Interviewer: The target is inorganic diphosphatase from Poribacteria bacterium, with this sequence: MNLLEVPIGRHAPGVINVVIEIPRGSKKRYQYNPQRHSFEVEYRFSISMPTEYGWIPETLSVDNEPLDAMVITKHLMQPGYVCEVRPIGTLKRKDKDHKVICVALNDDKCRHIQDTSDLDAKMLKKMTNFFEPYFELNGWLTVDETYELIRESYARYMANQKGAQNAVNNN

The starting minibinder is: MKEVRITLEKEGDEALLTIAVIENGGRPAGIMMFKANREKVVERAVGKMPNLTPEQEQQLKDLKDGETITLKAELK

A model of the two together, with the target as the first chain:
């Protein structure tokens, strides 16, 4: 299965897909290898991944990588699982490698969660503690700002696809 | 910028490269550990620290088995 062909989702930005790359509890940083159709260990963390974690397909951030997402859910997942989610906010990093915070669409325990202010302090701290040893955090985006980030990243992705196609056609 | 301590250790035909982020008091705040052939672990470490000078990149490329160096770097 080619996970690069997963669509963003029909109801973006309010309901989107995330391809899980690093499952909750993992100390292994998996990275998708599309040529080998596998997830391979790139390196290991000293702190376990606090949530399910992956990328939002059909997005391109300013660093030329897909947007990353953290997925809050009671379910344990595996690398390559495609999860439908609702974005609820964004954890900002000073280096612009922001992390979209989501809840799994089909998780009953998450139905009441509308934004990051609905998360308990322990979960918020768990997420920030994962990044703080390595990275400087720069606050949070609201749900509406998160939707705009997703829309901008989708538009950038689509523009990049058109630019690549035009270059091939002209050469 | 963060203070990082980087260690290279030979592990059979592969190398283990460790980047430890050091907080005040000299204690590691977080650790990244790469295991692959020597050239690959150095390449990956350089990729995690995009602000290295050419001299610092050369220090990483020249690390010997069991050697530790300390740098100021930003992590990606």
């Amino acid at each position: 299965m080619n996970l690069l062909e997963v669509p963003i989702g029909r109801h973006a930005p309010g309901v989107i897909n995330v391809v899980i790359e690093i499952p909750r509890g993992s100390k292994k940083r998996y990275q998708y290898n599309p040529q080998r159709h596998s997830f391979e260990v790139e390196y290991r963390f000293s702190i376990s991944m606090p949530t399910e974690y992956g990328w939002i397909p059909e997005t391109l951030s300013v660093d030329n990588e897909p947007l990353d997402a953290m997925v809050i859910t009671k379910h344990l997942m595996q690398p390559g699982y495609v999860c439908e989610v609702r974005p609820i906010g964004t954890l900002k990093r000073k280096d612009k490698d922001h992390k979209v915070i989501c809840v799994a669409l089909n998780d009953d325990k998450c139905r009441h969660i509308q934004d990051t202010s609905d998360l308990d302090a322990k979960m918020l701290k768990k997420m920030t503690n994962f990044f703080e040893p390595y990275f400087e955090l720069n606050g949070w985006l609201t749900v509406d700002e998160t939707y705009e980030l997703i829309r901008e990243s989708y538009a950038r992705y689509m523009a990049n696809q058109k630019g690549a196609q035009n270059a091939v056609n002209n050469n | 910028m963060k203070e990082v301590r980087i260690t290279l250790e030979k592990e059979g035909d592969e190398a283990l490269l460790t980047i430890a982020v050091i907080e005040n008091g000299g204690r590691p705040a977080g650790i990244m550990m790469f295991k692959a052939n020597r050239e690959k672990v150095v390449e990956r470490a350089v990729g995690k620290m995009p602000n290295l000078t050419p001299e610092q990149e050369q220090q990483l490329k020249d690390l010997k088995d069991g050697e530790t160096i300390t740098l100021k770097a930003e992590l990606k």

All structures and binding effects here are computed estimates that only experiments could confirm.

The first trial pairs L16I with P28S. What happens?

Designer: Neither binder residue, Leu16 in the second strand or Pro28 in a loop, keeps steady contact with the target. Predicted affinity is far lower, and the variant has no reliable placement. Contacts don't explain this, though either substitution might disturb the binder's fold.

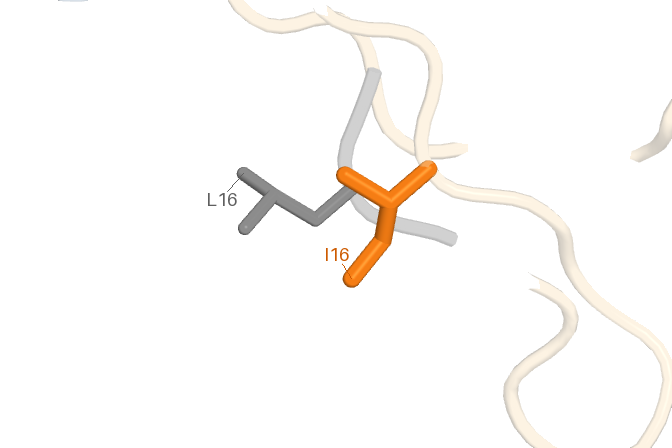
L16I has no target residue near enough to draw; close-ups show the old side chain in gray, the new in orange and target residues in blue. In every panel, a dashed line is a polar contact in that particular model; only those that persist from model to model count as bonds in the text.

Interviewer: What about M32L?

Designer: Met32, in the binder's third strand, rests against target Tyr43 and Tyr134. The substitution is predicted to improve binding and enters the parent. Leucine keeps both partners and adds target Phe45, which binder Met33 now touches too. A compact, branched side chain probably fits this aromatic patch more snugly.

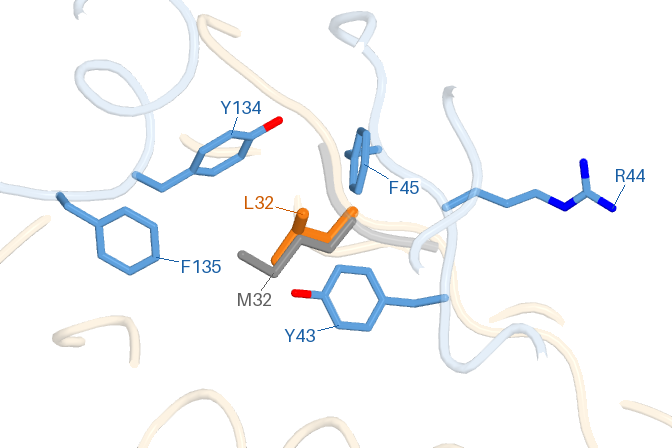
M32L with target Tyr43, Phe45 and Tyr134.

Interviewer: How do K2R and I31S fare together?

Designer: Lys2, in the binder's first strand, hydrogen-bonds to the backbone of target Glu132 and touches Tyr134 and Phe135. Ile31, in the third strand, lies against target Ser46, and its backbone hydrogen-bonds to Ser46 and Tyr134. The pair comes out ahead in the prediction, and both carry forward. Arginine bonds to the target backbone from Glu132 through Phe135, while serine keeps the backbone bonds without leaning on Ser46. Arginine's forked tip may gather carbonyls well, but the credit can't be divided.

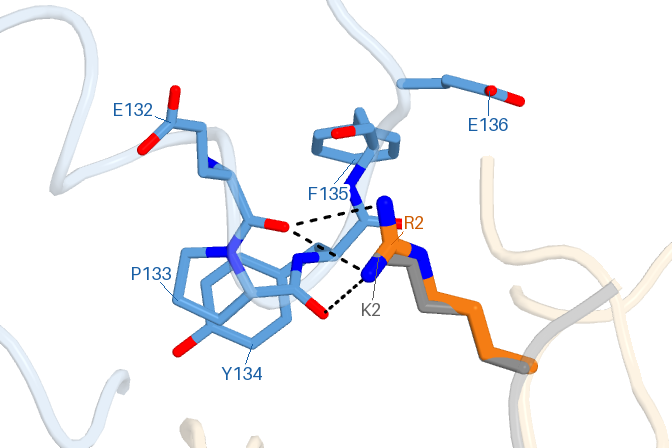
K2R with target Glu132, Pro133, Tyr134 and Phe135.

Interviewer: And F34Q?

Designer: Phe34, also in the third strand, sits against target Tyr43. This variant is a much poorer predicted binder. Glutamine still reaches Tyr43, but a polar amide is probably a weak replacement for an aromatic ring there. Binder Arg2 and Met33 also lose some contacts.

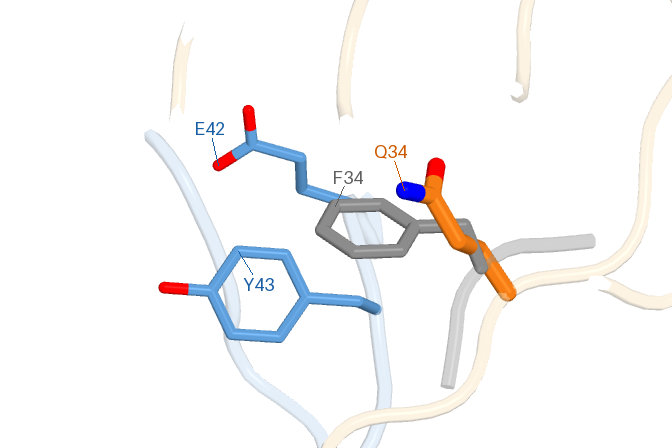
F34Q with target Glu42 and Tyr43.

Interviewer: What does R2F do?

Designer: The parent's Arg2 bonds along the target backbone from Glu132 to Phe135 and touches Pro133, Tyr134 and Phe135. Replacing it is predicted to diminish binding sharply. Phenylalanine still meets Tyr134 and Phe135, but its ring cannot donate the hydrogen bonds that seem to matter here.

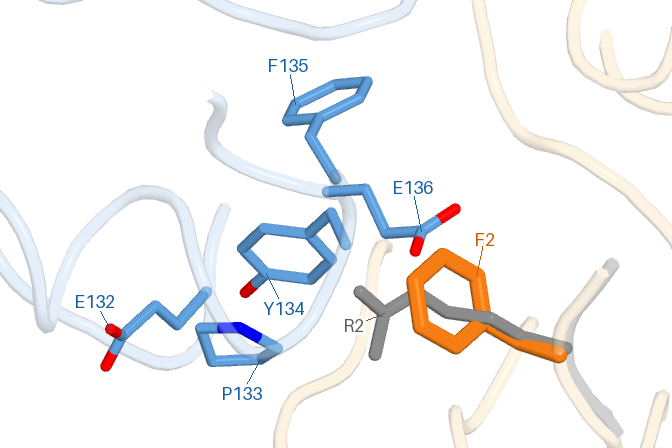
R2F with target residues Glu132 through Glu136.

Interviewer: Next comes G30A with M33D.

Designer: Both are in the third strand. Gly30 only grazes target Ser46, Pro133 and Tyr134. Met33 pairs backbones with target Arg44 and touches Arg44, Phe45 and Ser46. Predicted affinity is higher, so this becomes the parent. Alanine's methyl meets target Ile47, Pro133 and Tyr134, and aspartate keeps the backbone pairing while forming a salt bridge with Arg44. Binder Leu75 gains target Phe135, though Arg2 loses some contacts. The filled gap, the charge pairing or both could be responsible.

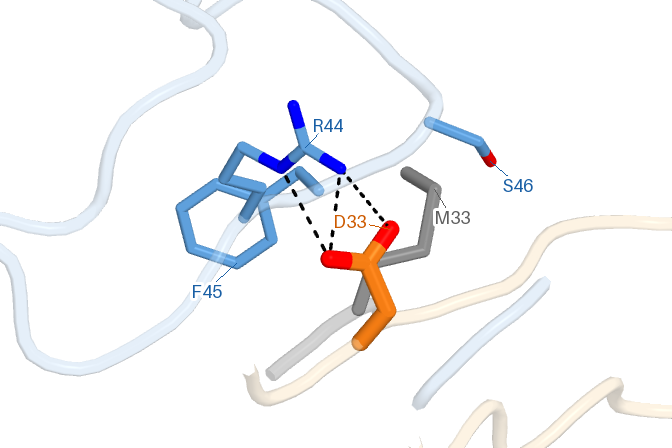
M33D with target Arg44, Phe45 and Ser46.

Interviewer: What of S31E with L75E?

Designer: Binder Ser31 makes its backbone bonds to target Ser46 and Tyr134, and Leu75, in the terminal loop, rests on Tyr134 and Phe135. The variant falls far behind in the prediction, with no dependable bound arrangement. Glutamate might crowd position 31 or put an unwelcome charge against the aromatic rings at 75; the trial can't separate these.

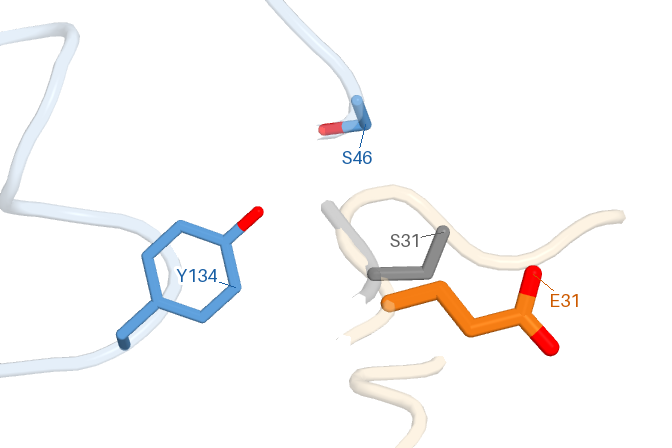
S31E with target Ser46 and Tyr134.

Interviewer: Suppose R2Q accompanies S31T.

Designer: In this parent, Arg2 bonds to the backbone of target Glu132, Pro133 and Phe135 and lies against Phe135, while Ser31 bonds to Ser46 and Tyr134. The pair is predicted to impair binding. Glutamine retains only the Pro133 bond. Threonine keeps serine's bonds, but binder Ala30 loses target Ile47. Lost hydrogen bonding and added bulk are both plausible causes.

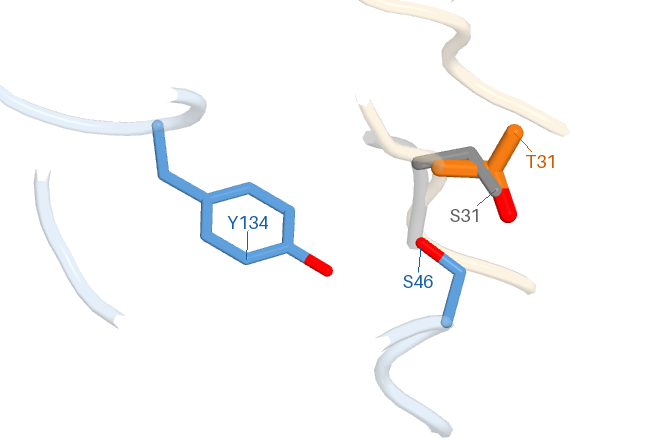
S31T with target Ser46 and Tyr134.

Interviewer: Does V21F change anything?

Designer: Val21, in the binder's second strand, just brushes target Pro133. Predicted binding is essentially unchanged, and the parent keeps valine. Phenylalanine reaches target Tyr134, and binder Leu32 picks up Phe45, so extra contact evidently need not bring a gain.

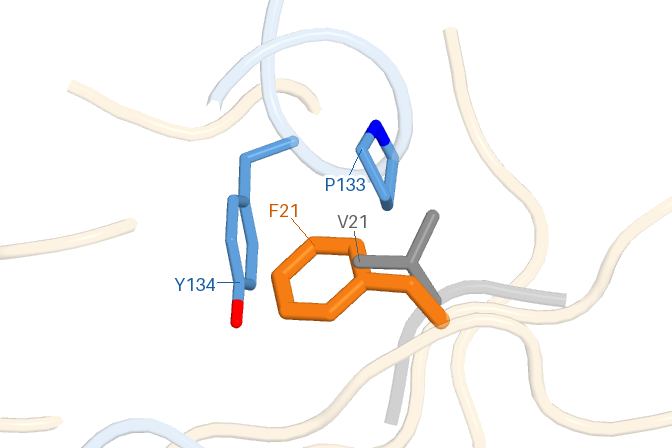
V21F with target Pro133 and Tyr134.

Interviewer: How about F34P with K48V?

Designer: Binder Phe34 and Lys48, the latter in the helix, both lie against target Tyr43, and the lysine also hydrogen-bonds to it. This is a far poorer predicted binder, without a trustworthy placement. Proline removes the aromatic ring and may distort the strand, while valine cannot make lysine's bond. Either could be costly.

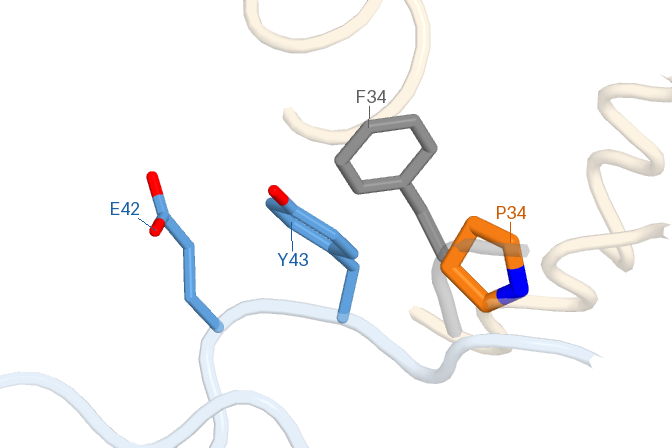
F34P, laid onto the parent's pose, with target Glu42 and Tyr43.

Interviewer: And A30V alongside D33F?

Designer: Binder Ala30 nestles among target Ile47, Pro133 and Tyr134, and Asp33 has its backbone pairing and salt bridge with target Arg44. Predicted affinity is lower. Valine keeps alanine's partners, and phenylalanine keeps the pairing but trades the salt bridge for contact with Arg44, Phe45 and Ser46. Binder Ser31 loses its Tyr134 bond, and Arg2 and Leu75 no longer rest on Phe135. Crowding or the missing charge may be to blame.

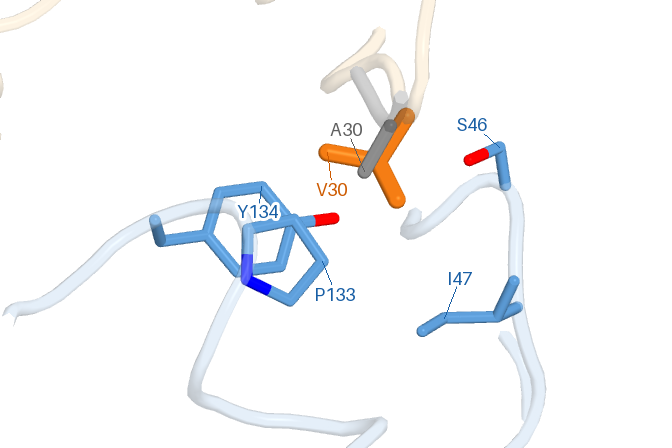
A30V with target Ser46, Ile47, Pro133 and Tyr134.

Interviewer: What happens with D33I and K76Y?

Designer: Asp33 engages target Arg44 as before, while Lys76, the binder's last residue, only skims target Arg93 and Phe135. The combination comes out behind in the prediction. Isoleucine keeps just the backbone pairing, tyrosine meets target Asp95, and contacts with Phe135 loosen. Losing the salt bridge is again a possible cause, though it isn't isolated.

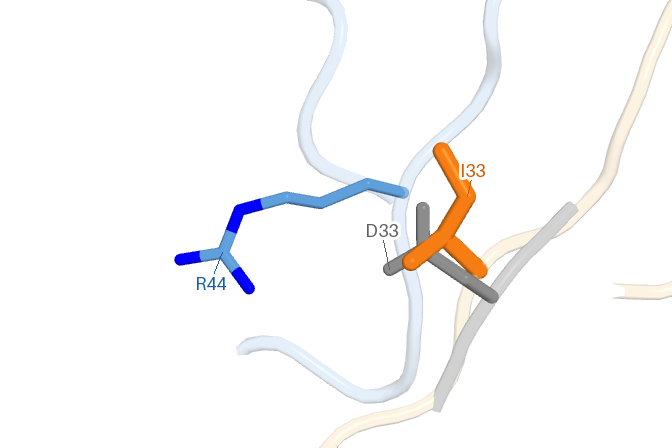
D33I with target Arg44.

Interviewer: What does S31L do by itself?

Designer: Binder Ser31 holds target Ser46 and Tyr134 through its backbone. The substitution is predicted to impair binding severely. Leucine preserves those bonds and adds contact with Ser46, but binder Ala30 loses target Ile47, as it does in the threonine variant. I infer that bulk here nudges the strand out of its best fit.

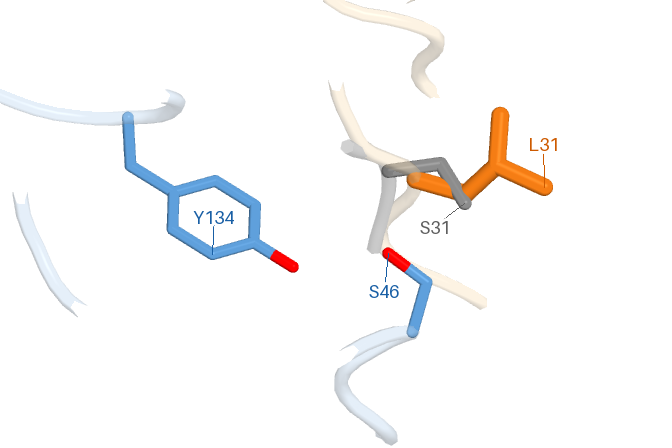
S31L with target Ser46 and Tyr134.

Interviewer: And R2D?

Designer: Binder Arg2 supplies the bonds to the backbone of target Glu132, Pro133 and Phe135. Predicted affinity is much lower with aspartate, which makes only faint contact with Tyr134. It is short, cannot donate those bonds, and is probably repelled by nearby Glu132 and Glu136.

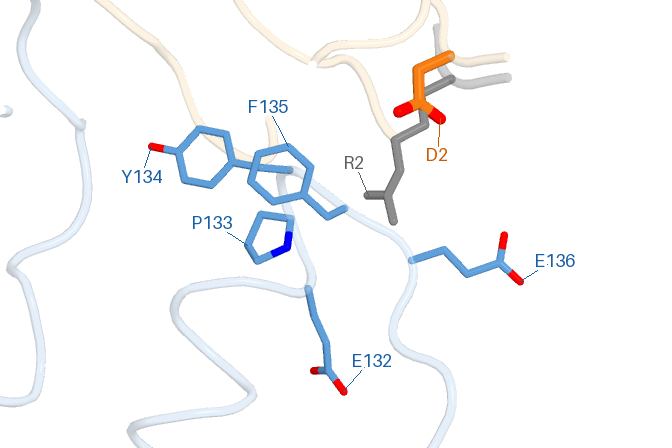
R2D with target residues Glu132 through Glu136.

Interviewer: How does R2W compare with the parent?

Designer: It replaces the same arginine, with its backbone bonds and Phe135 contact, and lands far behind in the prediction. Tryptophan spreads over target Tyr134, Phe135 and Glu136 but bonds only to Pro133, and binder Leu75 loses Phe135. Broad ring contact apparently cannot replace arginine's charge and hydrogen bonding.

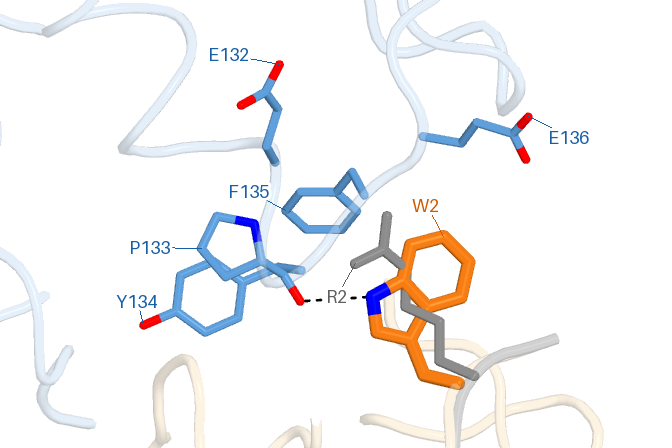
R2W with target residues Glu132 through Glu136.

Interviewer: What about R2K with F34P?

Designer: Binder Arg2 grips the target backbone around Pro133, and Phe34 rests on Tyr43. Together the substitutions are predicted to diminish binding greatly, leaving no credible bound arrangement. Proline is the likelier cause, since both variants containing it lose their placement, whereas earlier designs dock with Lys2. Still, neither substitution is tested alone here.

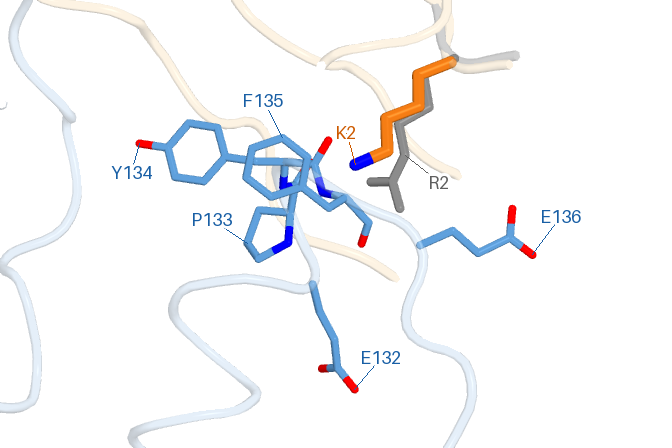
R2K, laid onto the parent's pose, with target residues Glu132 through Glu136.

Interviewer: What is the effect of K76E?

Designer: Binder Lys76 makes only glancing contact with target Arg93 and Phe135. The variant is a poorer predicted binder. Glutamate stays just as peripheral, now also near target Asp95, while binder Arg2 stops resting on Phe135 and Leu32 gains Phe45. Repulsion from Asp95 is possible, but such faint contacts explain little.

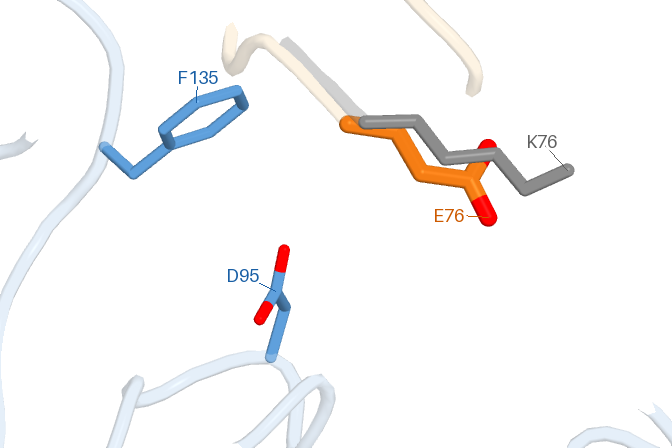
K76E with target Asp95 and Phe135.

Interviewer: And L75F?

Designer: Binder Leu75 lies against target Tyr134 and Phe135. The substitution is predicted to boost binding and is kept. Phenylalanine has the same partners, and binder Val21 now meets Tyr134, although Arg2 gives up resting on Phe135. A broad ring probably covers this aromatic pair better than leucine does.

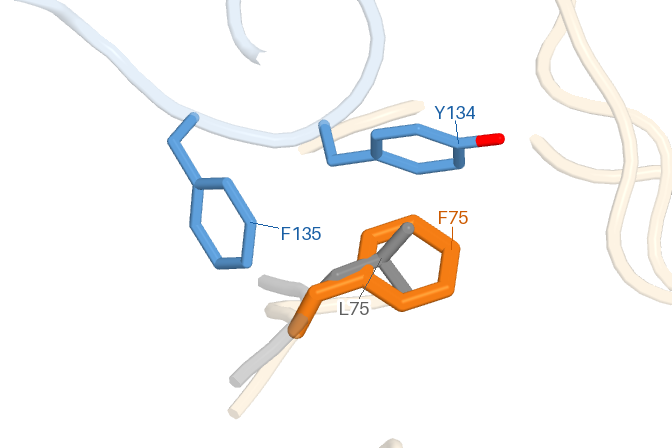
L75F with target Tyr134 and Phe135.

Interviewer: Which design is best overall?

Designer: That last variant, carrying K2R, G30A, I31S, M32L, M33D and L75F. Its predicted affinity is far higher than the starting design's, and its interface is modelled with confidence. Its sequence is: MREVRITLEKEGDEALLTIAVIENGGRPAASLDFKANREKVVERAVGKMPNLTPEQEQQLKDLKDGETITLKAEFK

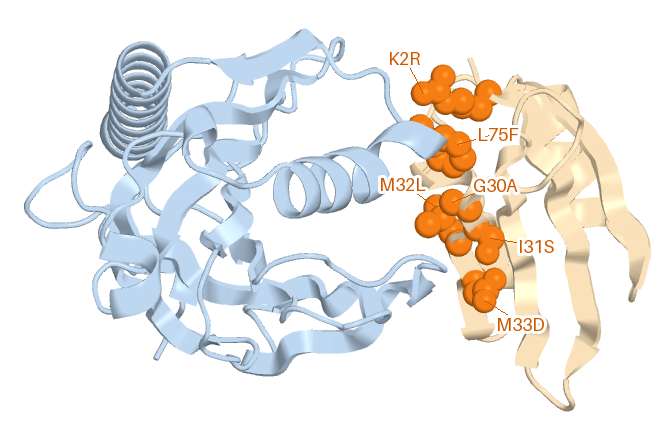
The final complex, with the target pale blue, the binder pale orange and side chains that differ from the start as orange spheres.

Interviewer: So what does this target want from a binder?

Designer: The predictions favor a strand that pairs with the backbone of target Arg44 and Ser46 through binder positions 33 and 31. They favor small side chains at 30 and 31, and leucine at 32 against target Tyr43, Phe45 and Tyr134. Aspartate is preferred at 33, with less certainty: it only ever changes alongside another residue, and its salt bridge is absent from the final model.

Around that strand, they favor arginine at binder position 2 to bond with the target backbone from Glu132 to Phe135, phenylalanine at 34 against Tyr43, and phenylalanine at 75 against Tyr134 and Phe135. In the binder's helix, Lys48 bonds to target Tyr43 and Arg44 to the backbone of Glu42, though neither is tested alone.

The predictions argue against aromatic or acidic residues at 2, bulk at 31, glutamine or probably proline at 34, and glutamate at 76. Added contact seems to help only when it leaves the hydrogen bonds and the strand's fit intact.